Interviewer: The design is a 66-residue minibinder against a DNA-binding response regulator of the OmpR family.

The starting design is: SLQEAIDHKRKLLKKIGFKDISDEDIEIFLNKLVKSEELSEWLLKRFKGEEGETVIRIFETFKAKQ

The target is: MPYTILVADDEPAIRTMLEVILSADGHEIVAVPDGKAALDYLRDHTPDVMLLDIKMPHMDGFEICSRVKRVKRLRDTPVLLLTGFDDDQTRDHAKLVGADDIVYKPLSGKNLRGRVNQLVAARRP

Modelled complex:
Amino acid sequence: MPYTILVADDEPAIRTMLEVILSADGHEIVAVPDGKAALDYLRDHTPDVMLLDIKMPHMDGFEICSRVKRVKRLRDTPVLLLTGFDDDQTRDHAKLVGADDIVYKPLSGKNLRGRVNQLVAARRP
Amino acid sequence: SLQEAIDHKRKLLKKIGFKDISDEDIEIFLNKLVKSEELSEWLLKRFKGEEGETVIRIFETFKAKQ
């Protein structure tokens, strides 16, 4: 059964490459350019996993993750945060908002695919 | 040369933020890129000077291969 993955990143080339990487396993990818579009999608849909870039205009990935984890329908959906900043502050903030994983750029295609598949498998209702 | 073409593609992906991408996924990505005016324009705005010339060379090489 294919899983639905929400991807939020404001860079078009990153969204496209993430779609290529994750589609190889047959997943359905919903790619959105910002936090508003992510929240609009989440209003009516429950993806099986979310990949959220932390830095996006208007609403960052931390804020989206925090909101998702407060909503009963969405709180069990795994959230993987993407960032270019590997520091203690970012790691601590990810834990505070309840992120299930954090991955640092540059992103390894095989490693990313493996992490997503592990999160989806562990999540299965 | 084949090795030179591979090196340019991987350098581009690294600058975008990706590493260890399979050759198959790179080809799929490049095909999407050259078919999308939005993605091509975004990439050329992001990379200027020598880096922009590298992007153009990758496009030309990939299109000639088609």
């Amino acid at each position: 059964m294919p899983y639905t993955i929400l991807v939020a990143d404001d860079e078009p080339a990153i969204r496209t490459m993430l779609e290529v990487i994750l589609s190889a396993d047959g997943h359905e990818i919903v790619a959105v350019p910002d936090g508003k579009a992510a929240l609009d999608y989440l209003r009516d849909h429950t993806p099986d996993v979310m990949l959220l870039d932390i830095k996006m205009p208007h609403m960052d990935g931390f804020e989206i993750c925090s909101r998702v984890k407060r909503v009963k329908r969405l709180r069990d959906t795994p959230v993987l945060l993407l960032t270019g900043f590997d520091d203690d502050q970012t790691r601590d903030h990810a834990k505070l908002v309840g992120a299930d994983d954090i991955v640092y750029k540059p992103l390894s295609g095989k490693n990313l695919r493996g992490r997503v598949n592990q999160l989806v498998a562990a999540r299965r209702p | 040369s084949l090795q030179e073409a591979i090196d340019h593609k991987r350098k581009l992906l690294k600058k975008i933020g990706f590493k260890d991408i399979s050759d198959e996924d790179i080809e799929i990505f490049l095909n999407k890129l050259v078919k999308s005016e939005e993605l091509s324009e975004w990439l050329l705005k992001r990379f200027k000077g020598e880096e922009g010339e590298t992007v153009i060379r990758i496009f030309e090489t990939f299109k000639a291969k088609q």

How does the binder sit?

Designer: Its first loop lays F18 against the target's I14, M17, L18, I21 and L107, while G17 and K19 form backbone hydrogen bonds with target L107. Helices 1 to 3 cover the target's surface from E11 to V20, and binder D25 makes a salt bridge with target R113. These structures, like every change in binding, come from computation rather than measurement.

Interviewer: The first round is K65H, in the binder's helix 4, where the lysine has no steady target contact. What happens?

Designer: Predicted binding is unchanged, so K65 stays. Histidine makes no lasting contact either, although a hydrogen bond appears between binder D20 and target S108.

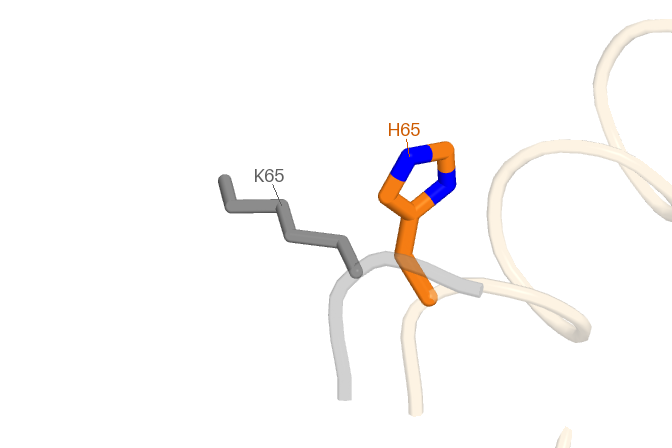
K65H is shown with the old side chain gray and the new one orange; target residues, blue in close-ups, are too distant to appear. Only one of the repeated predictions is pictured each time, with dashes for its possible hydrogen bonds; a bond that most other predictions lack is treated as absent in the text.

Interviewer: In helix 3, W42 rests against the target's E11, P12 and A13. What about W42Y?

Designer: It is predicted to be harmless, without improving on tryptophan, which stays. Tyrosine still covers P12 and A13 and hydrogen-bonds to E11, so either aromatic ring seems to serve.

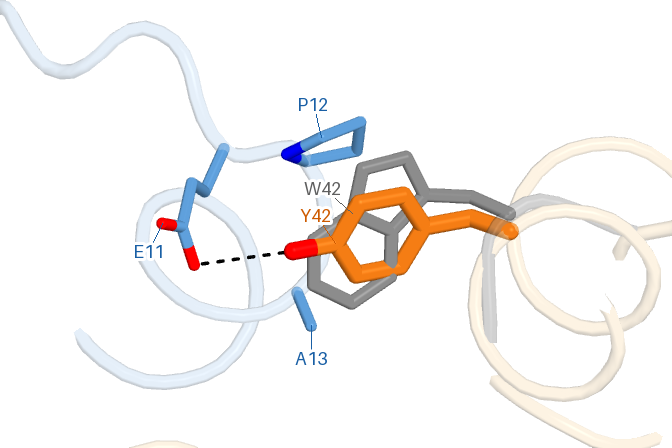
W42Y is shown with target E11, P12 and A13.

Interviewer: And F62V, at a helix 4 position with no regular target contact?

Designer: That variant is a better predicted binder and becomes the working design. Valine has no steady contact either, so the contacts don't explain the gain.

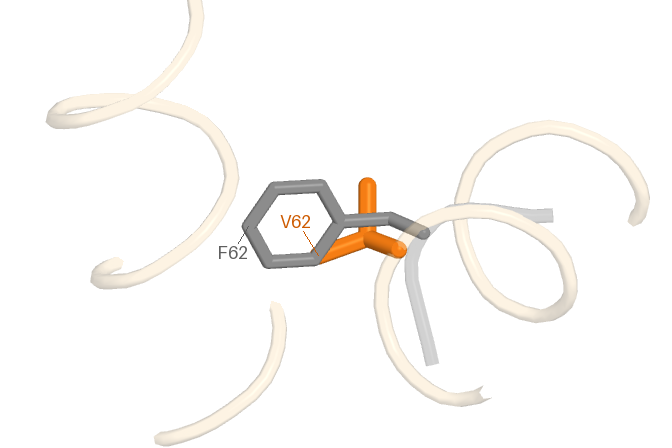
F62V is shown, with no target residue near enough to draw.

Interviewer: L13, in helix 1, touches target M17. How does L13I fare?

Designer: About the same in the prediction, and leucine is kept. Isoleucine also meets M17, which suggests that either hydrophobic shape fits. Elsewhere, binder D20 gains a hydrogen bond to target S108, and binder F29 a contact with target A13.

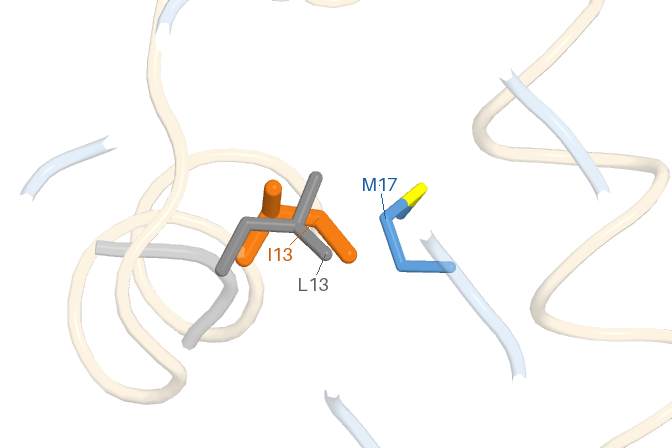
L13I is shown beside target M17.

Interviewer: The loop's K19 lies against target P106 and S108, with backbone hydrogen bonds to L107 and G109. What does reversing its charge with K19E do?

Designer: The replacement is predicted to be neutral and isn't carried forward. Glutamate keeps all those contacts. Backbone hydrogen bonds need no particular side-chain charge, which probably explains the tolerance.

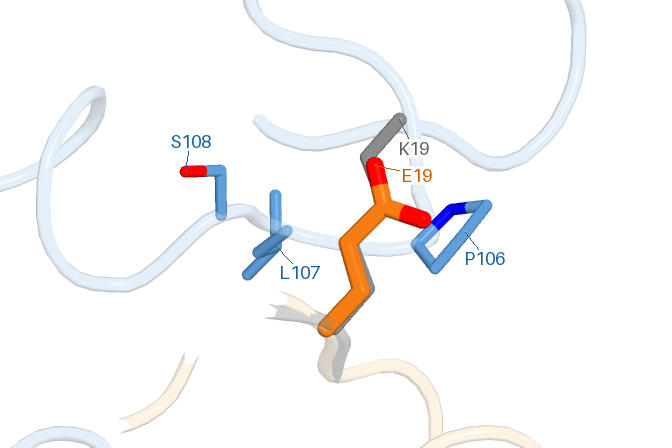
K19E is shown with target P106, L107 and S108.

Interviewer: Next is K9M, in helix 1. The lysine makes no consistent contact with the target.

Designer: This is predicted to improve binding, and it joins F62V in the working design. Methionine has no steady contact itself, but binder I16 now reaches target I14, binder F29 touches target A13, and binder E38 forms a salt bridge with target R15. Binder D20 loses its contact with target S108. The benefit may be indirect, through how the helices settle.

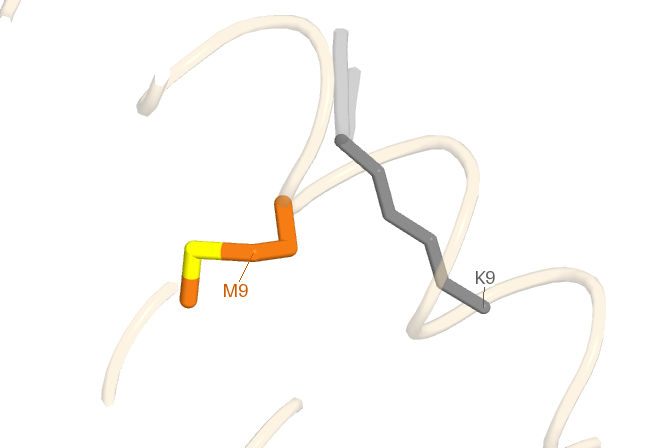
K9M is shown, with no target residue within drawing range.

Interviewer: K32, in helix 2, lies across target T16 and V20. What comes of K32H?

Designer: Predicted binding holds level, and lysine remains. Histidine keeps T16 but gives up V20, so that contact appears dispensable here.

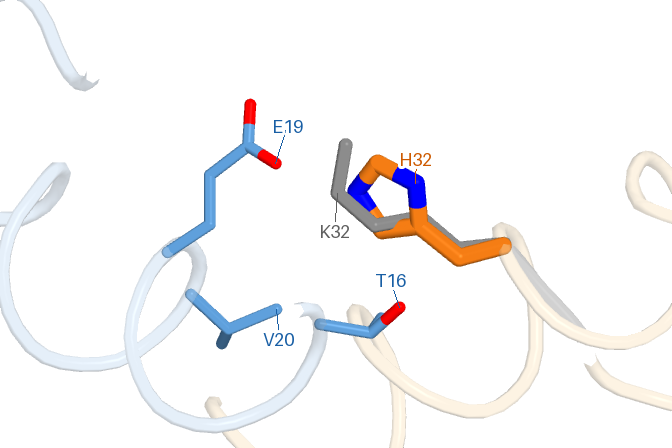
K32H is shown with target T16, E19 and V20.

Interviewer: The binder's I28 also touches target V20. What if it becomes polar, with I28T?

Designer: The variant is neither a better nor a poorer predicted binder, so I28 stays. Threonine still meets V20, perhaps because it retains a branched shape and a methyl group.

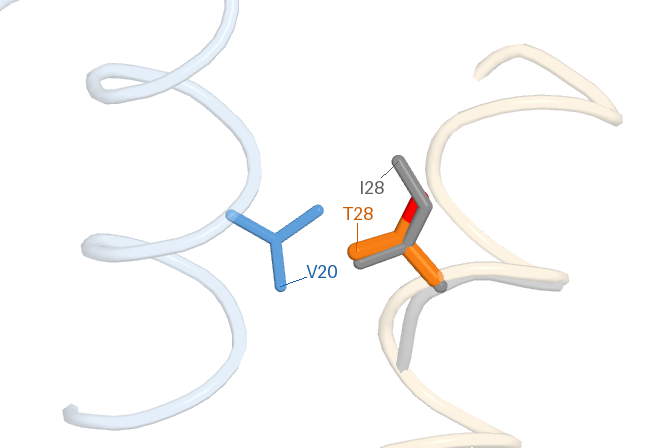
I28T is shown beside target V20.

Interviewer: Its neighbor F29 sits against the target's A13, T16 and M17. How does F29L do?

Designer: It is a far poorer predicted binder, and phenylalanine is retained. Leucine reaches T16 and M17 but not A13. The binder's I16 and L39 lose A13 too, although its D20 regains target S108. The broad ring probably both fills this space and supports the packing around it.

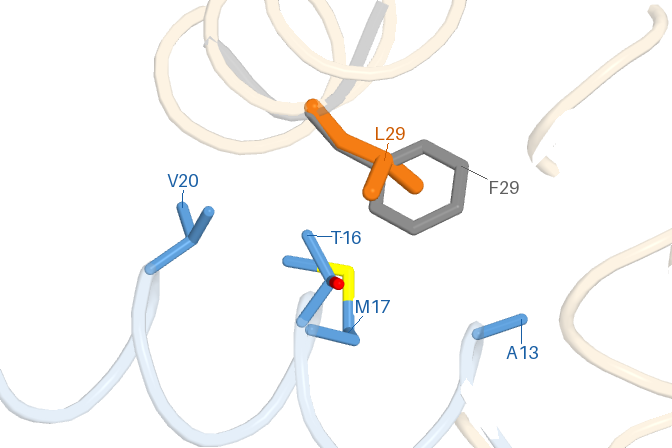
F29L is shown with target A13, T16, M17 and V20.

Interviewer: In the working design, L39 of helix 3 contacts target P12, A13 and T16. What about L39V?

Designer: It is predicted to be harmless, though it isn't adopted. Valine holds P12 and A13 and lets go of T16, while binder I16 loses target A13 and I14. A smaller aliphatic side chain seems sufficient.

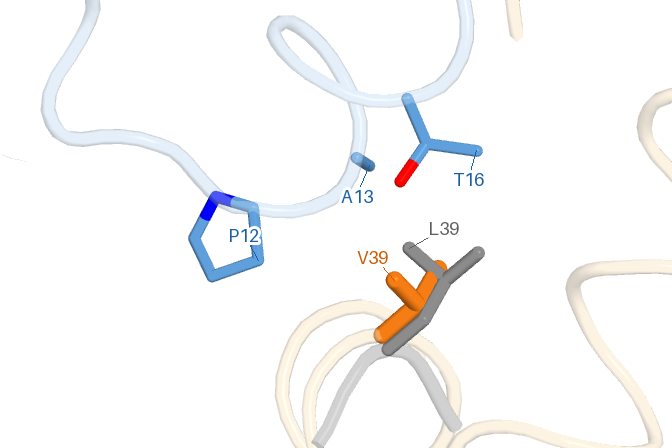
L39V is shown with target P12, A13 and T16.

Interviewer: Back in the loop, G17 hydrogen-bonds through its backbone to target L107. What does G17Y bring?

Designer: It is predicted to impair binding, so glycine stays. Tyrosine keeps the bond and adds contacts with target K105 and P106, while binder I16 loses target A13 and I14. That same loss was tolerated with L39V, so a likelier cause is that the loop needs glycine's small size or backbone freedom.

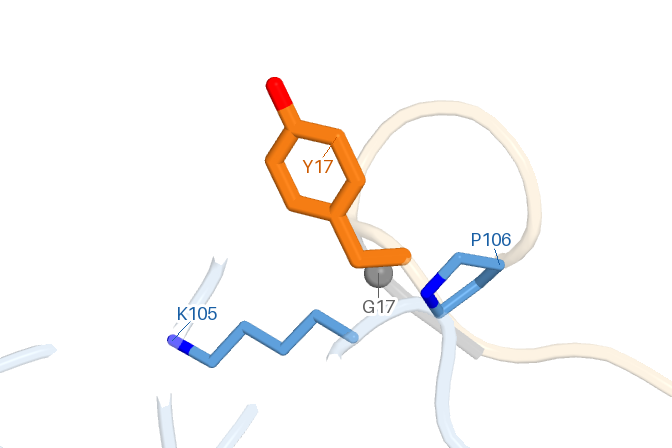
G17Y is shown with target K105 and P106.

Interviewer: F29D puts an acid where the ring meets target A13, T16 and M17. What is the result?

Designer: The replacement is predicted to be very harmful and is dropped. Aspartate touches only M17. Binder I16 and L39 lose target A13, and the salt bridge from binder E38 to target R15 disappears. Burying a charge is probably costly, but leucine also fared badly, so the missing ring may be the shared cause.

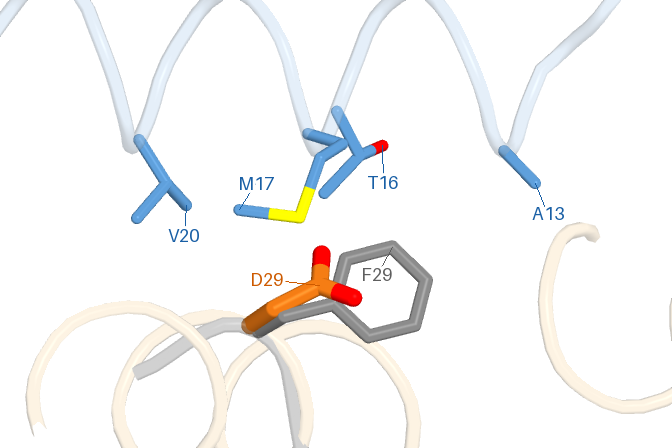
F29D is shown with target A13, T16, M17 and V20.

Interviewer: And L39Y, replacing the leucine that lies on target P12, A13 and T16?

Designer: That is predicted to impair binding severely, so the working design keeps leucine. Tyrosine contacts P12 and T16 but not A13, which binder I16 also loses. Since valine was tolerated, the large ring with its polar tip probably fits poorly here.

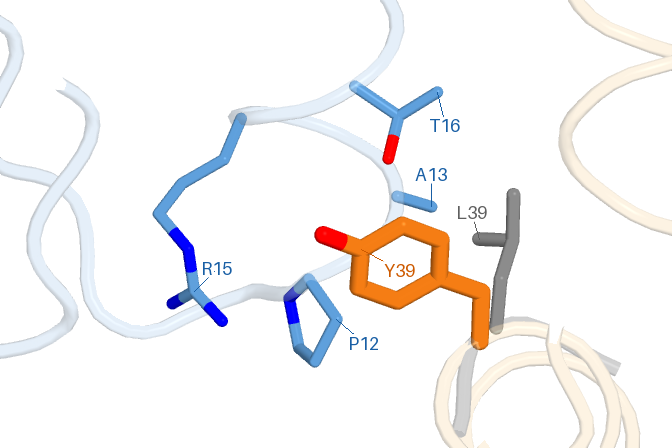
L39Y is shown with target P12, A13, R15 and T16.

Interviewer: I16 itself, in helix 1, touches target A13 and I14. How does I16L compare?

Designer: There is little predicted difference, and isoleucine stays. Leucine only grazes those residues, suggesting that close packing from this position isn't essential.

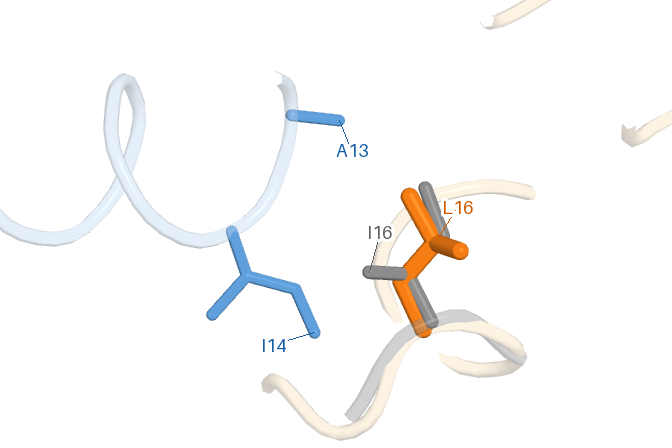
I16L is shown with target A13 and I14.

Interviewer: Binder K19 now rests on target P106 and S108, with a backbone bond to L107. What about K19R?

Designer: It is predicted to be neutral, so lysine is kept. Arginine preserves those contacts and restores the backbone bond to target G109. Taken with glutamate, this suggests that charge matters little here.

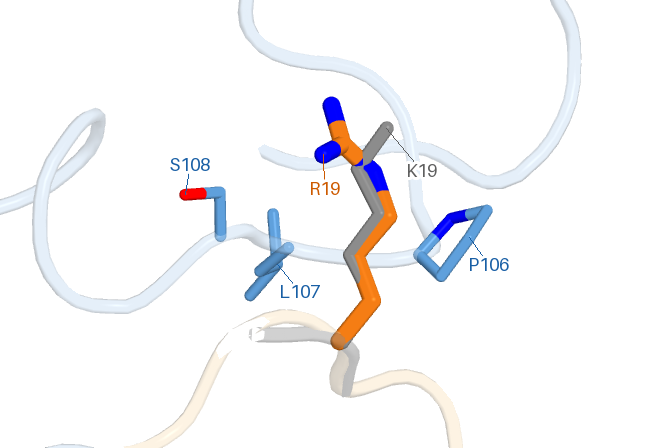
K19R is shown with target P106, L107 and S108.

Interviewer: I28V shortens the helix 2 side chain that meets target V20. What follows?

Designer: It makes an equally good predicted binder, near enough, and I28 remains. Valine still touches V20, as threonine did, so a small branched residue appears adequate.

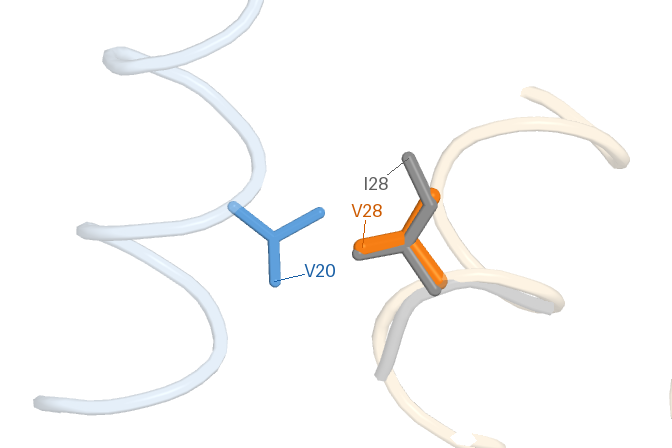
I28V is shown beside target V20.

Interviewer: Which design comes out best overall?

Designer: The one carrying K9M/F62V. It is a far better predicted binder than the start, and its interface is modelled with confidence, though neither new side chain steadily touches the target.

Its sequence is: SLQEAIDHMRKLLKKIGFKDISDEDIEIFLNKLVKSEELSEWLLKRFKGEEGETVIRIFETVKAKQ

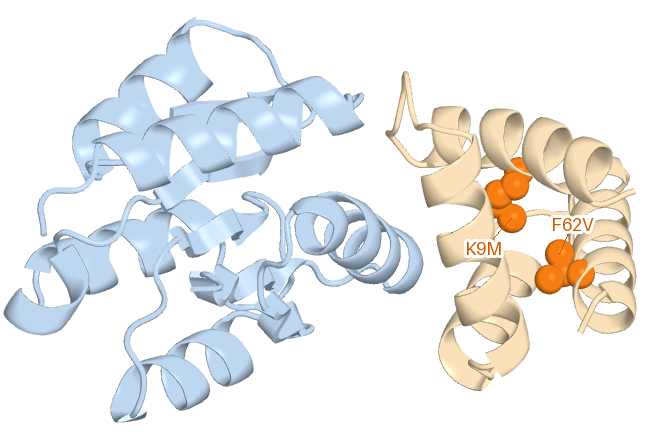
The final complex is shown with the target pale blue, the binder pale orange and the K9M/F62V side chains as orange spheres.

Interviewer: So what does this target want from a binder?

Designer: The predictions favor well-fitted hydrophobic cover for the target helix bearing P12, A13, T16 and M17. On the binder, that means phenylalanine at 29, a modest aliphatic residue such as leucine or valine at 39, and tryptophan or tyrosine at 42. They also favor glycine at 17, in a loop whose backbone pairs with target L107, and M9 and V62 away from the contact surface. The binder's F18 packing and its salt bridges from D25 and E38 are part of the modelled interface, but no replacement tests them.

Binder positions 13, 16, 19, 28 and 32 tolerate the alternatives tried. The predictions argue against a smaller or charged residue in place of the ring at 29, and against a bulky tyrosine at 17 or 39.